Q: What is the target, and where does the antibody sit? Here are the sequences.

Target: HHHHHHHHHHSSGHIEGRHMENLYFQGIRKVLLLKEDHEGLGISITGGKEHGVPILISEIHPGQPADRCGGLHVGDAILAVNGVNLRDTKHKEAVTILSQQRGEIEFEVVYV

Starting antibody Fv: VH: EVQLVESGGGLIQPGGSLRLSCAASGLTLDKYIMHWVRQAPGKGLEWVSVLYTNGNANYADSVKGRFTISRNNSKNTLYLQMNSLRAEDTAIYYCARRAPGGLGSWGQGTLVTVSS VL: DIQMTQSPSSVSASVGDRVTITCRASQGIYNELAWYQQKPGKAPQLLIYAASKLQSGVPPRFSGSGSGTDFTLTITSLQPEDFASYYCQQDFSSYGYTFGGGTKVEIK

A: The target comes from human Golgi-associated PDZ and coiled-coil motif-containing protein. The site spans strand residues such as K30, L32, E104 and E106, with neighbouring loops carrying D37, N82, G83 and R102. All structures and binding outcomes here come from computation, with none measured in a laboratory.

H: and L: mark the antibody's heavy and light chains, each numbered sequentially, and target residues have no prefix. Each candidate is made from, and compared with, the best design so far, called the reference.

Q: What does H:Y52S, in CDR-H2, do to the starting design?

A: It is predicted to bind far worse. The tyrosine rests against N82, G83 and E106, and with serine no reliable complex emerges. A side chain this small probably leaves that surface uncovered.

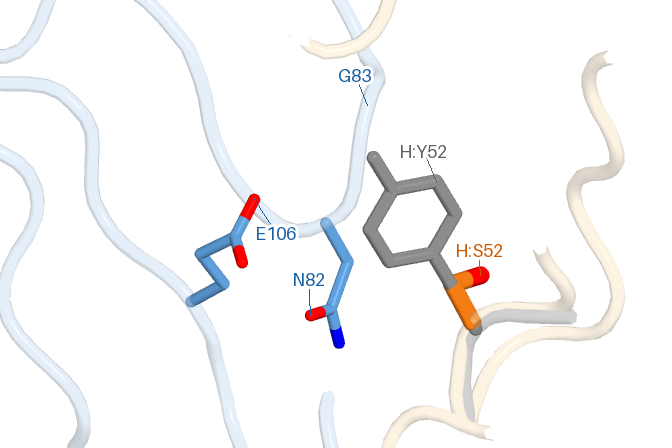
H:Y52S is overlaid on the earlier pose beside N82, G83 and E106, with the old side chain gray, the new one orange and target residues blue. Throughout, dashed lines are the polar contacts of just the one model drawn; the text goes by what most predictions agree on, which may be fewer bonds.

Q: What about H:Y52V?

A: Valine is also predicted to bind far worse, and its pose is too uncertain to read. It is hydrophobic but short and branched, so it probably cannot reproduce the ring's broad contact.

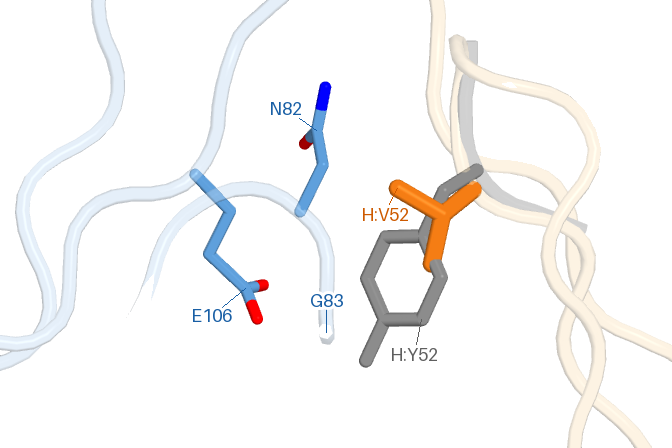
H:Y52V is placed on the earlier pose, with N82, G83 and E106.

Q: And H:Y52N?

A: Again the prediction is far worse binding, with no dependable pose. Asparagine can form hydrogen bonds, but that apparently does not replace tyrosine's packing. The starting design remains the reference.

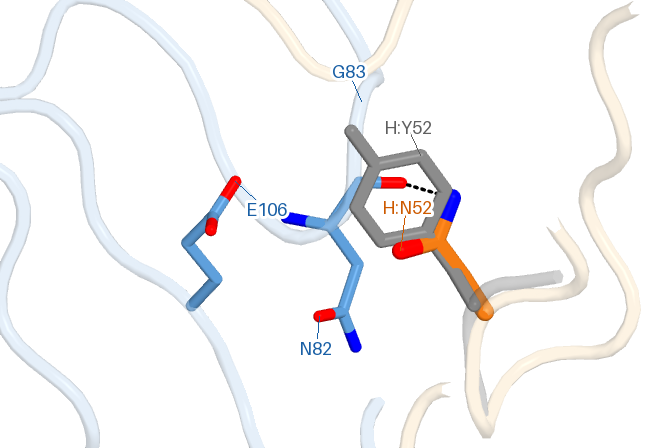
H:Y52N is shown with N82, G83 and E106.

Q: How does L:F92S/L:Y97K, in CDR-L3, fare?

A: This candidate is predicted to bind better and becomes the reference. L:F92 makes a backbone hydrogen bond to K30, whereas the serine only grazes I28, K30 and E108. L:Y97 hydrogen-bonds to E106, whereas the lysine sits near the like-charged K30.

Those changes look unfavorable, but the pose shifts, letting H:N54 hydrogen-bond to Q101 and L:Y30 pack against R29. The gain may come from this rearrangement, and the comparison cannot credit either mutation alone.

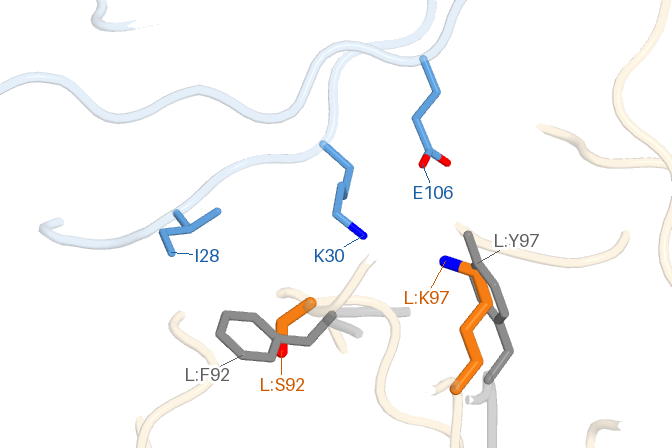
L:F92S/L:Y97K appears with I28, K30 and E106.

Q: What happens with L:Y30S, in CDR-L1?

A: It is predicted to bind about as well, so the reference stays. The tyrosine lies against G27 and R29, while serine only brushes F25, Q26 and I28. The ring's packing here seems dispensable.

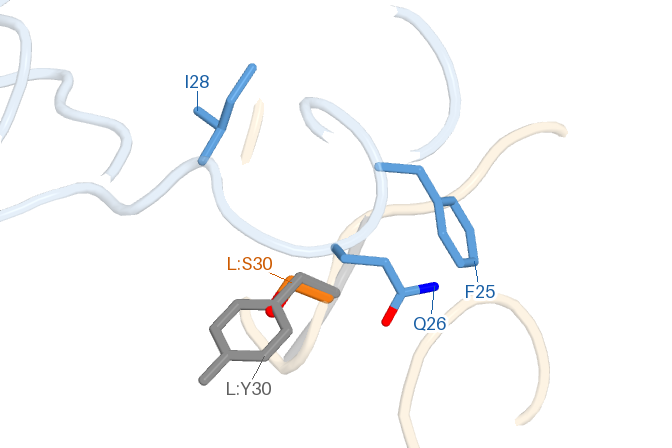
L:Y30S is shown near F25, Q26 and I28, with the old binder overlaid on the new pose.

Q: What about H:I33F/H:Y52N, spanning CDR-H1 and CDR-H2?

A: The pair is predicted to bind far worse and yields no trustworthy pose. In the reference, H:I33 packs against E104 and E106 and hydrogen-bonds to E104 through its backbone, while H:Y52 now adds a hydrogen bond to E106 to its packing. H:Y52N is already damaging alone in the starting design, so this says little about phenylalanine at H:33.

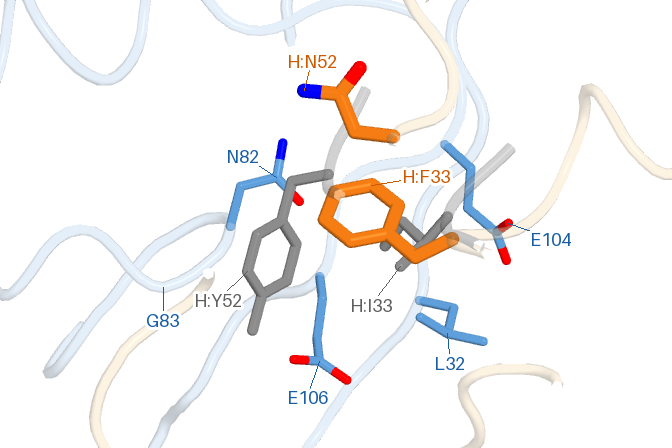
H:I33F/H:Y52N is drawn with L32, N82, G83, E104 and E106.

Q: And H:I33L/H:N56K, in the same loops?

A: Far worse binding is predicted. Leucine keeps the isoleucine's contacts, but lysine replaces H:N56's hydrogen bonds to the N82 and G83 backbone with packing against G83 and V84. L:D91 also loses its backbone hydrogen bond to K30. The missing bonds suggest a cause, though neither mutation is tested alone.

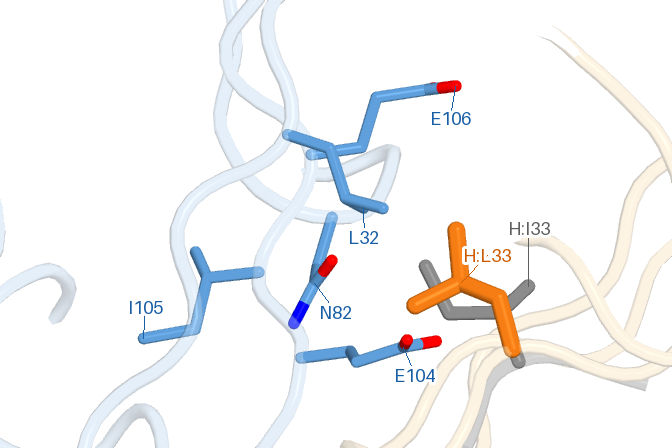
H:I33L is shown with L32, N82, E104, I105 and E106.

Q: How does H:Y52L do?

A: Leucine is predicted to bind far worse, with no convincing complex. It offers hydrophobic bulk, but has neither the flat ring that covers N82 and G83 nor a hydroxyl for E106.

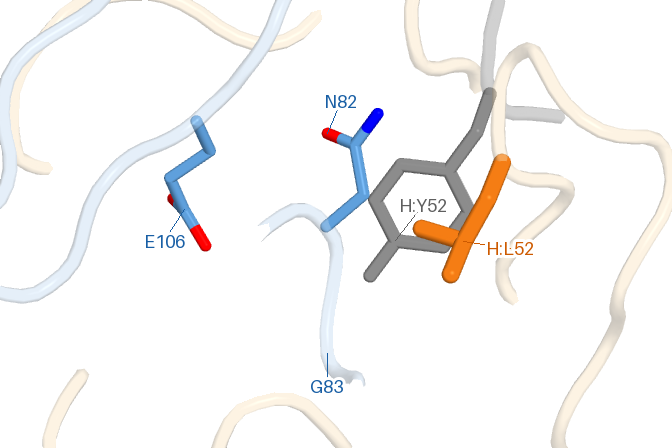
H:Y52L appears beside N82, G83 and E106.

Q: What does L:S94Y, in CDR-L3, do?

A: It is predicted to bind worse. Serine hydrogen-bonds to E108, whereas tyrosine merely packs against it, and L:Y30 loses its packing on G27. A small hydroxyl side chain seems a better partner for this carboxylate than a bulky ring.

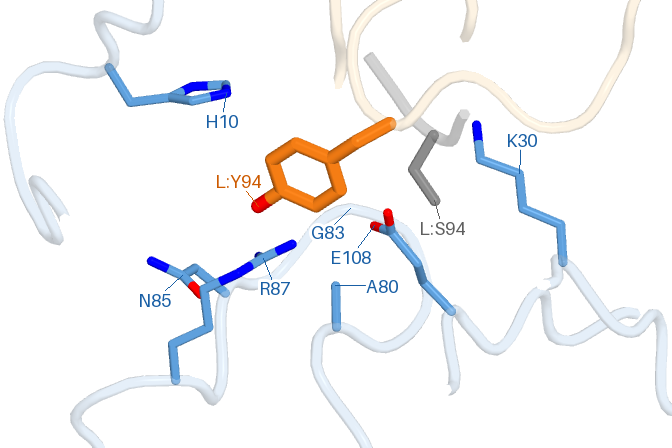
L:S94Y is shown with target residues including K30, R87 and E108, with the old binder overlaid on the new pose.

Q: What about H:A99I, in CDR-H3?

A: This mutation is predicted to bind better and joins the reference. Alanine and isoleucine both make only glancing contact with L32, so the contacts do not explain the gain. The larger side chain might support the loop between H:R98 and H:P100, which both pack against L32, but that is conjecture.

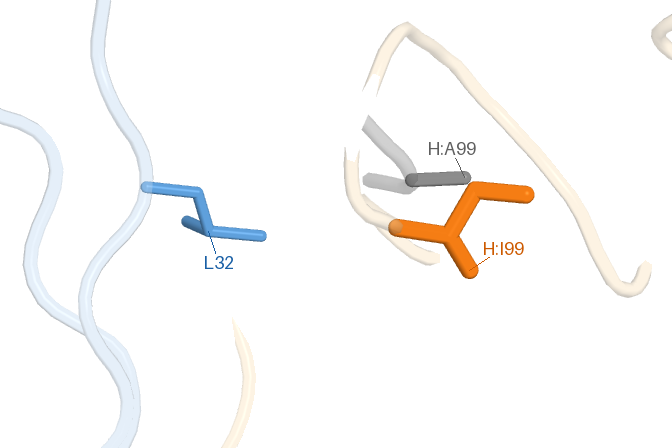
H:A99I is drawn with L32.

Q: And H:Y52Q?

A: The candidate is predicted to bind far worse. Glutamine packs against N82 and hydrogen-bonds to its backbone, but gives up the tyrosine's contacts with G83 and E106. The pose shifts, and H:I33 no longer packs against E104 or E106.

H:K31 gains a salt bridge to E36 and escapes the like charge of R102, but H:R71 moves near R102 and H:R98 near K30, pairing positive with positive. The tyrosine appears to help position the surrounding interface.

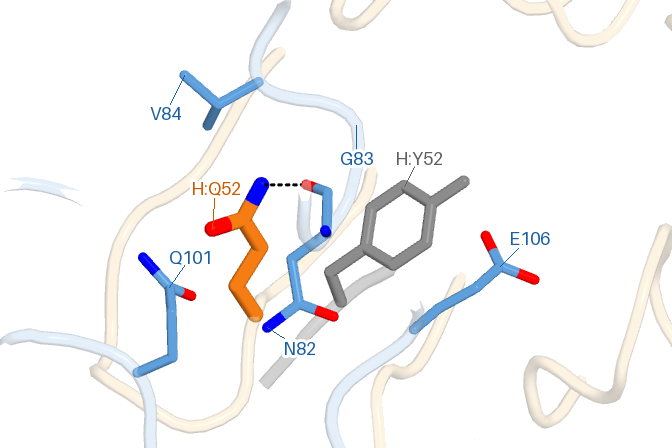
H:Y52Q is shown with N82, G83, V84, Q101 and E106.

Q: How does H:Y32R, in CDR-H1, fare?

A: Arginine is predicted to bind better, and this candidate becomes the reference. Tyrosine only packs against E104; arginine keeps that packing and adds a salt bridge. H:R98 also gains a hydrogen bond to the K30 backbone. A long, positive side chain plausibly suits this glutamate because it supplies both surface contact and opposite charge.

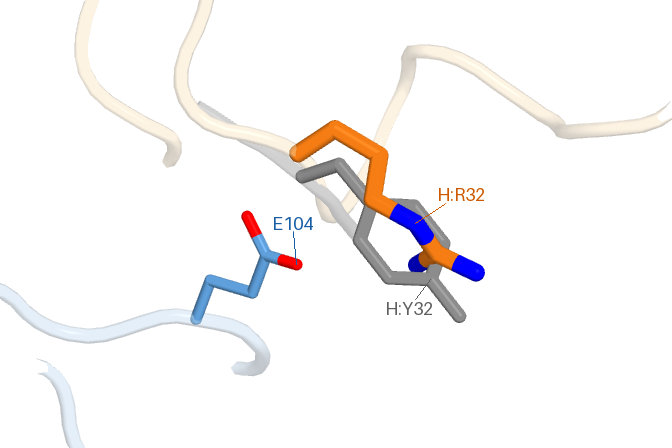
H:Y32R appears with E104.

Q: What happens with L:S92F, which restores the starting residue?

A: It is predicted to bind far worse. The serine now hydrogen-bonds to the I28 backbone. Phenylalanine instead packs against I28 and makes a backbone hydrogen bond to K30. Meanwhile L:D91 loses its salt bridge and packing with K30, and H:R98 loses its bond to the K30 backbone.

New contacts from H:D30 to R102 and L:Y30 to G27 do not compensate. The ring seems to disturb the network around K30. This supports serine in the current design, but leaves the contribution of L:Y97K unknown.

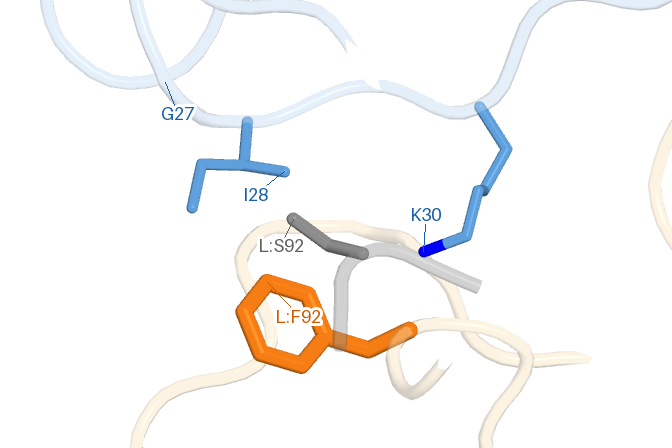
L:S92F is drawn with G27, I28 and K30.

Q: What about H:K31E/L:Y30H, in CDR-H1 and CDR-L1?

A: Together they are predicted to bind worse. The charge reversal exchanges a salt bridge to D37 for one to R102, keeping the backbone hydrogen bond with E104. Histidine gives up the tyrosine's packing on Q26 and R29 and scarcely reaches I28. The earlier tolerance of L:Y30S hints that H:K31E is responsible, but the pair does not establish it.

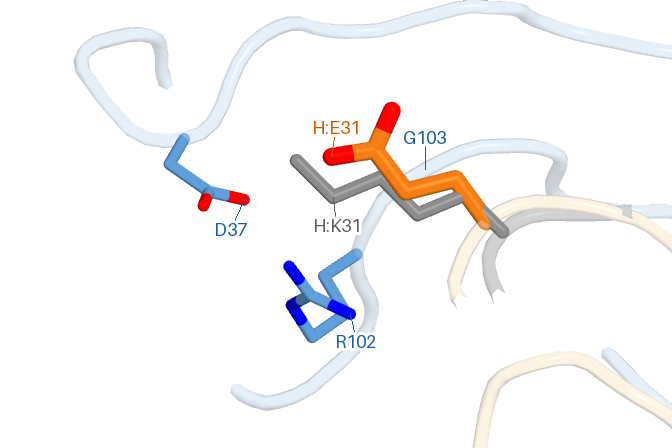
H:K31E is shown with D37, R102 and G103.

Q: And L:S94K?

A: The prediction is far worse binding. In this reference, serine hydrogen-bonds to both R87 and E108. Lysine loses those bonds and brings a positive charge near R87, which probably repels it. The bonds from H:N54 to Q101 and from H:R98 to K30 also disappear.

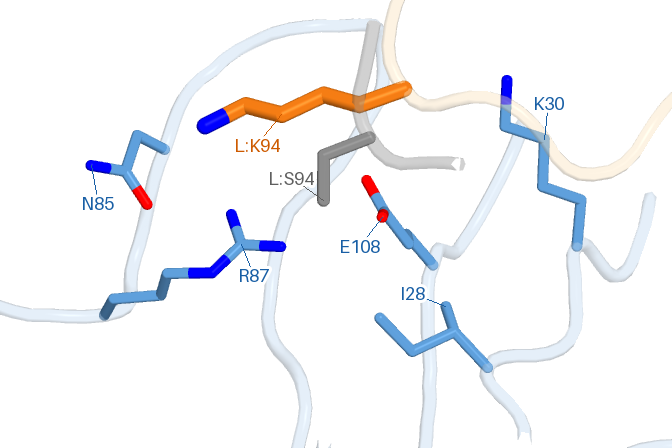
L:S94K appears with I28, K30, N85, R87 and E108.

Q: How does L:S94Y do in the current reference?

A: It is again predicted to bind worse. Tyrosine packs against R87 in place of serine's hydrogen bonds to R87 and E108. Both replacements tried here are larger and lose those polar links, suggesting that serine's size and hydroxyl placement matter.

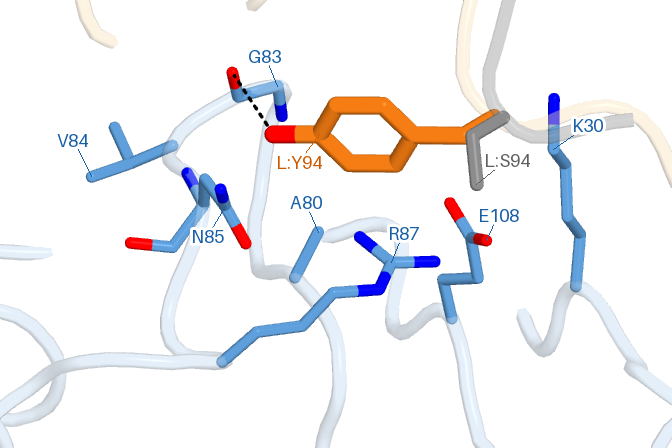
L:S94Y is drawn with target residues including N85, R87 and E108.

Q: What does H:N54H, in CDR-H2, do?

A: Histidine is predicted to bind far worse. Asparagine hydrogen-bonds to Q101 and the N82 backbone, while histidine only packs against Q101. The bonds from H:R98 to K30 and from L:S94 to R87 are lost too. Although polar, the ring probably cannot match the amide's geometry.

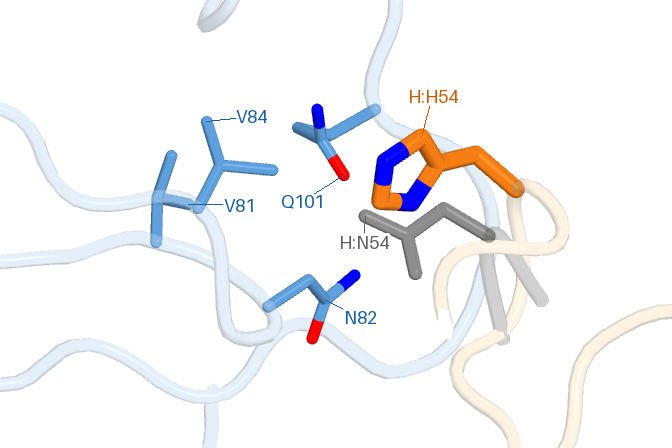
H:N54H is shown with V81, N82, V84 and Q101.

Q: What about H:I99L?

A: It is predicted to bind about the same, and the reference keeps isoleucine. Both side chains only skim L32. With the earlier gain over alanine, this suggests that hydrophobic bulk matters more here than exact branching.

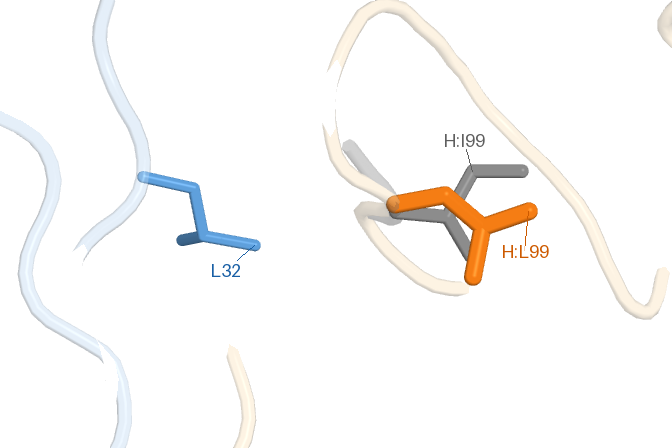
H:I99L appears beside L32.

Q: Which design comes out best overall?

A: The one carrying H:Y32R/H:A99I/L:F92S/L:Y97K. It is predicted to bind far better than the start, with a confidently modelled interface.

Final design: VH: EVQLVESGGGLIQPGGSLRLSCAASGLTLDKRIMHWVRQAPGKGLEWVSVLYTNGNANYADSVKGRFTISRNNSKNTLYLQMNSLRAEDTAIYYCARRIPGGLGSWGQGTLVTVSS VL: DIQMTQSPSSVSASVGDRVTITCRASQGIYNELAWYQQKPGKAPQLLIYAASKLQSGVPPRFSGSGSGTDFTLTITSLQPEDFASYYCQQDSSSYGKTFGGGTKVEIK

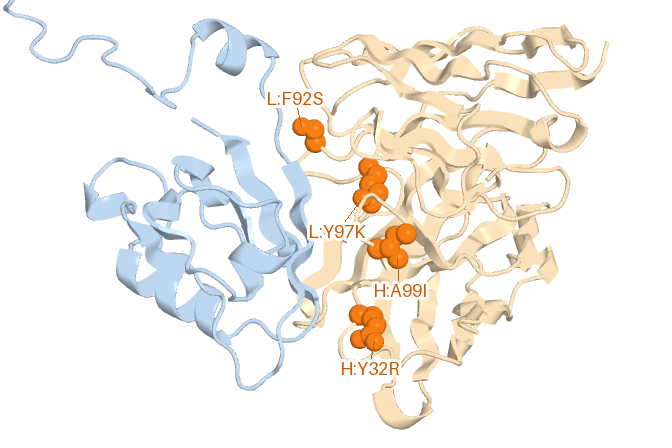
The whole final complex shows the target in pale blue and the binder in pale orange, with side chains that differ from the start as orange spheres.

Q: What does this target want from a binder?

A: The predictions favor positive side chains facing its acidic residues: H:R32 and H:R97 at E104, H:R98 at E106 and H:K31 at D37. Of these, only H:R32 is supported by a single mutation. H:I33 packs along the strand from E104 to E106, and a larger aliphatic residue is favored over alanine at H:99, near L32.

Around N82, they favor tyrosine at H:52, where every replacement tried is predicted to bind far worse, although no other aromatic is tested. Beside it, H:T53, H:N54 and H:N56 supply hydrogen bonds from compact polar side chains.

On the light chain, they favor serines at L:92 and L:94, bonding to the I28 backbone and to R87 and E108, with L:D91 pairing with K30. L:30 tolerates serine in place of its ring. The changes to avoid are removing the H:52 ring, putting positive charge beside R87, and trading well-placed hydrogen bonds for bulk at H:54, L:92 or L:94.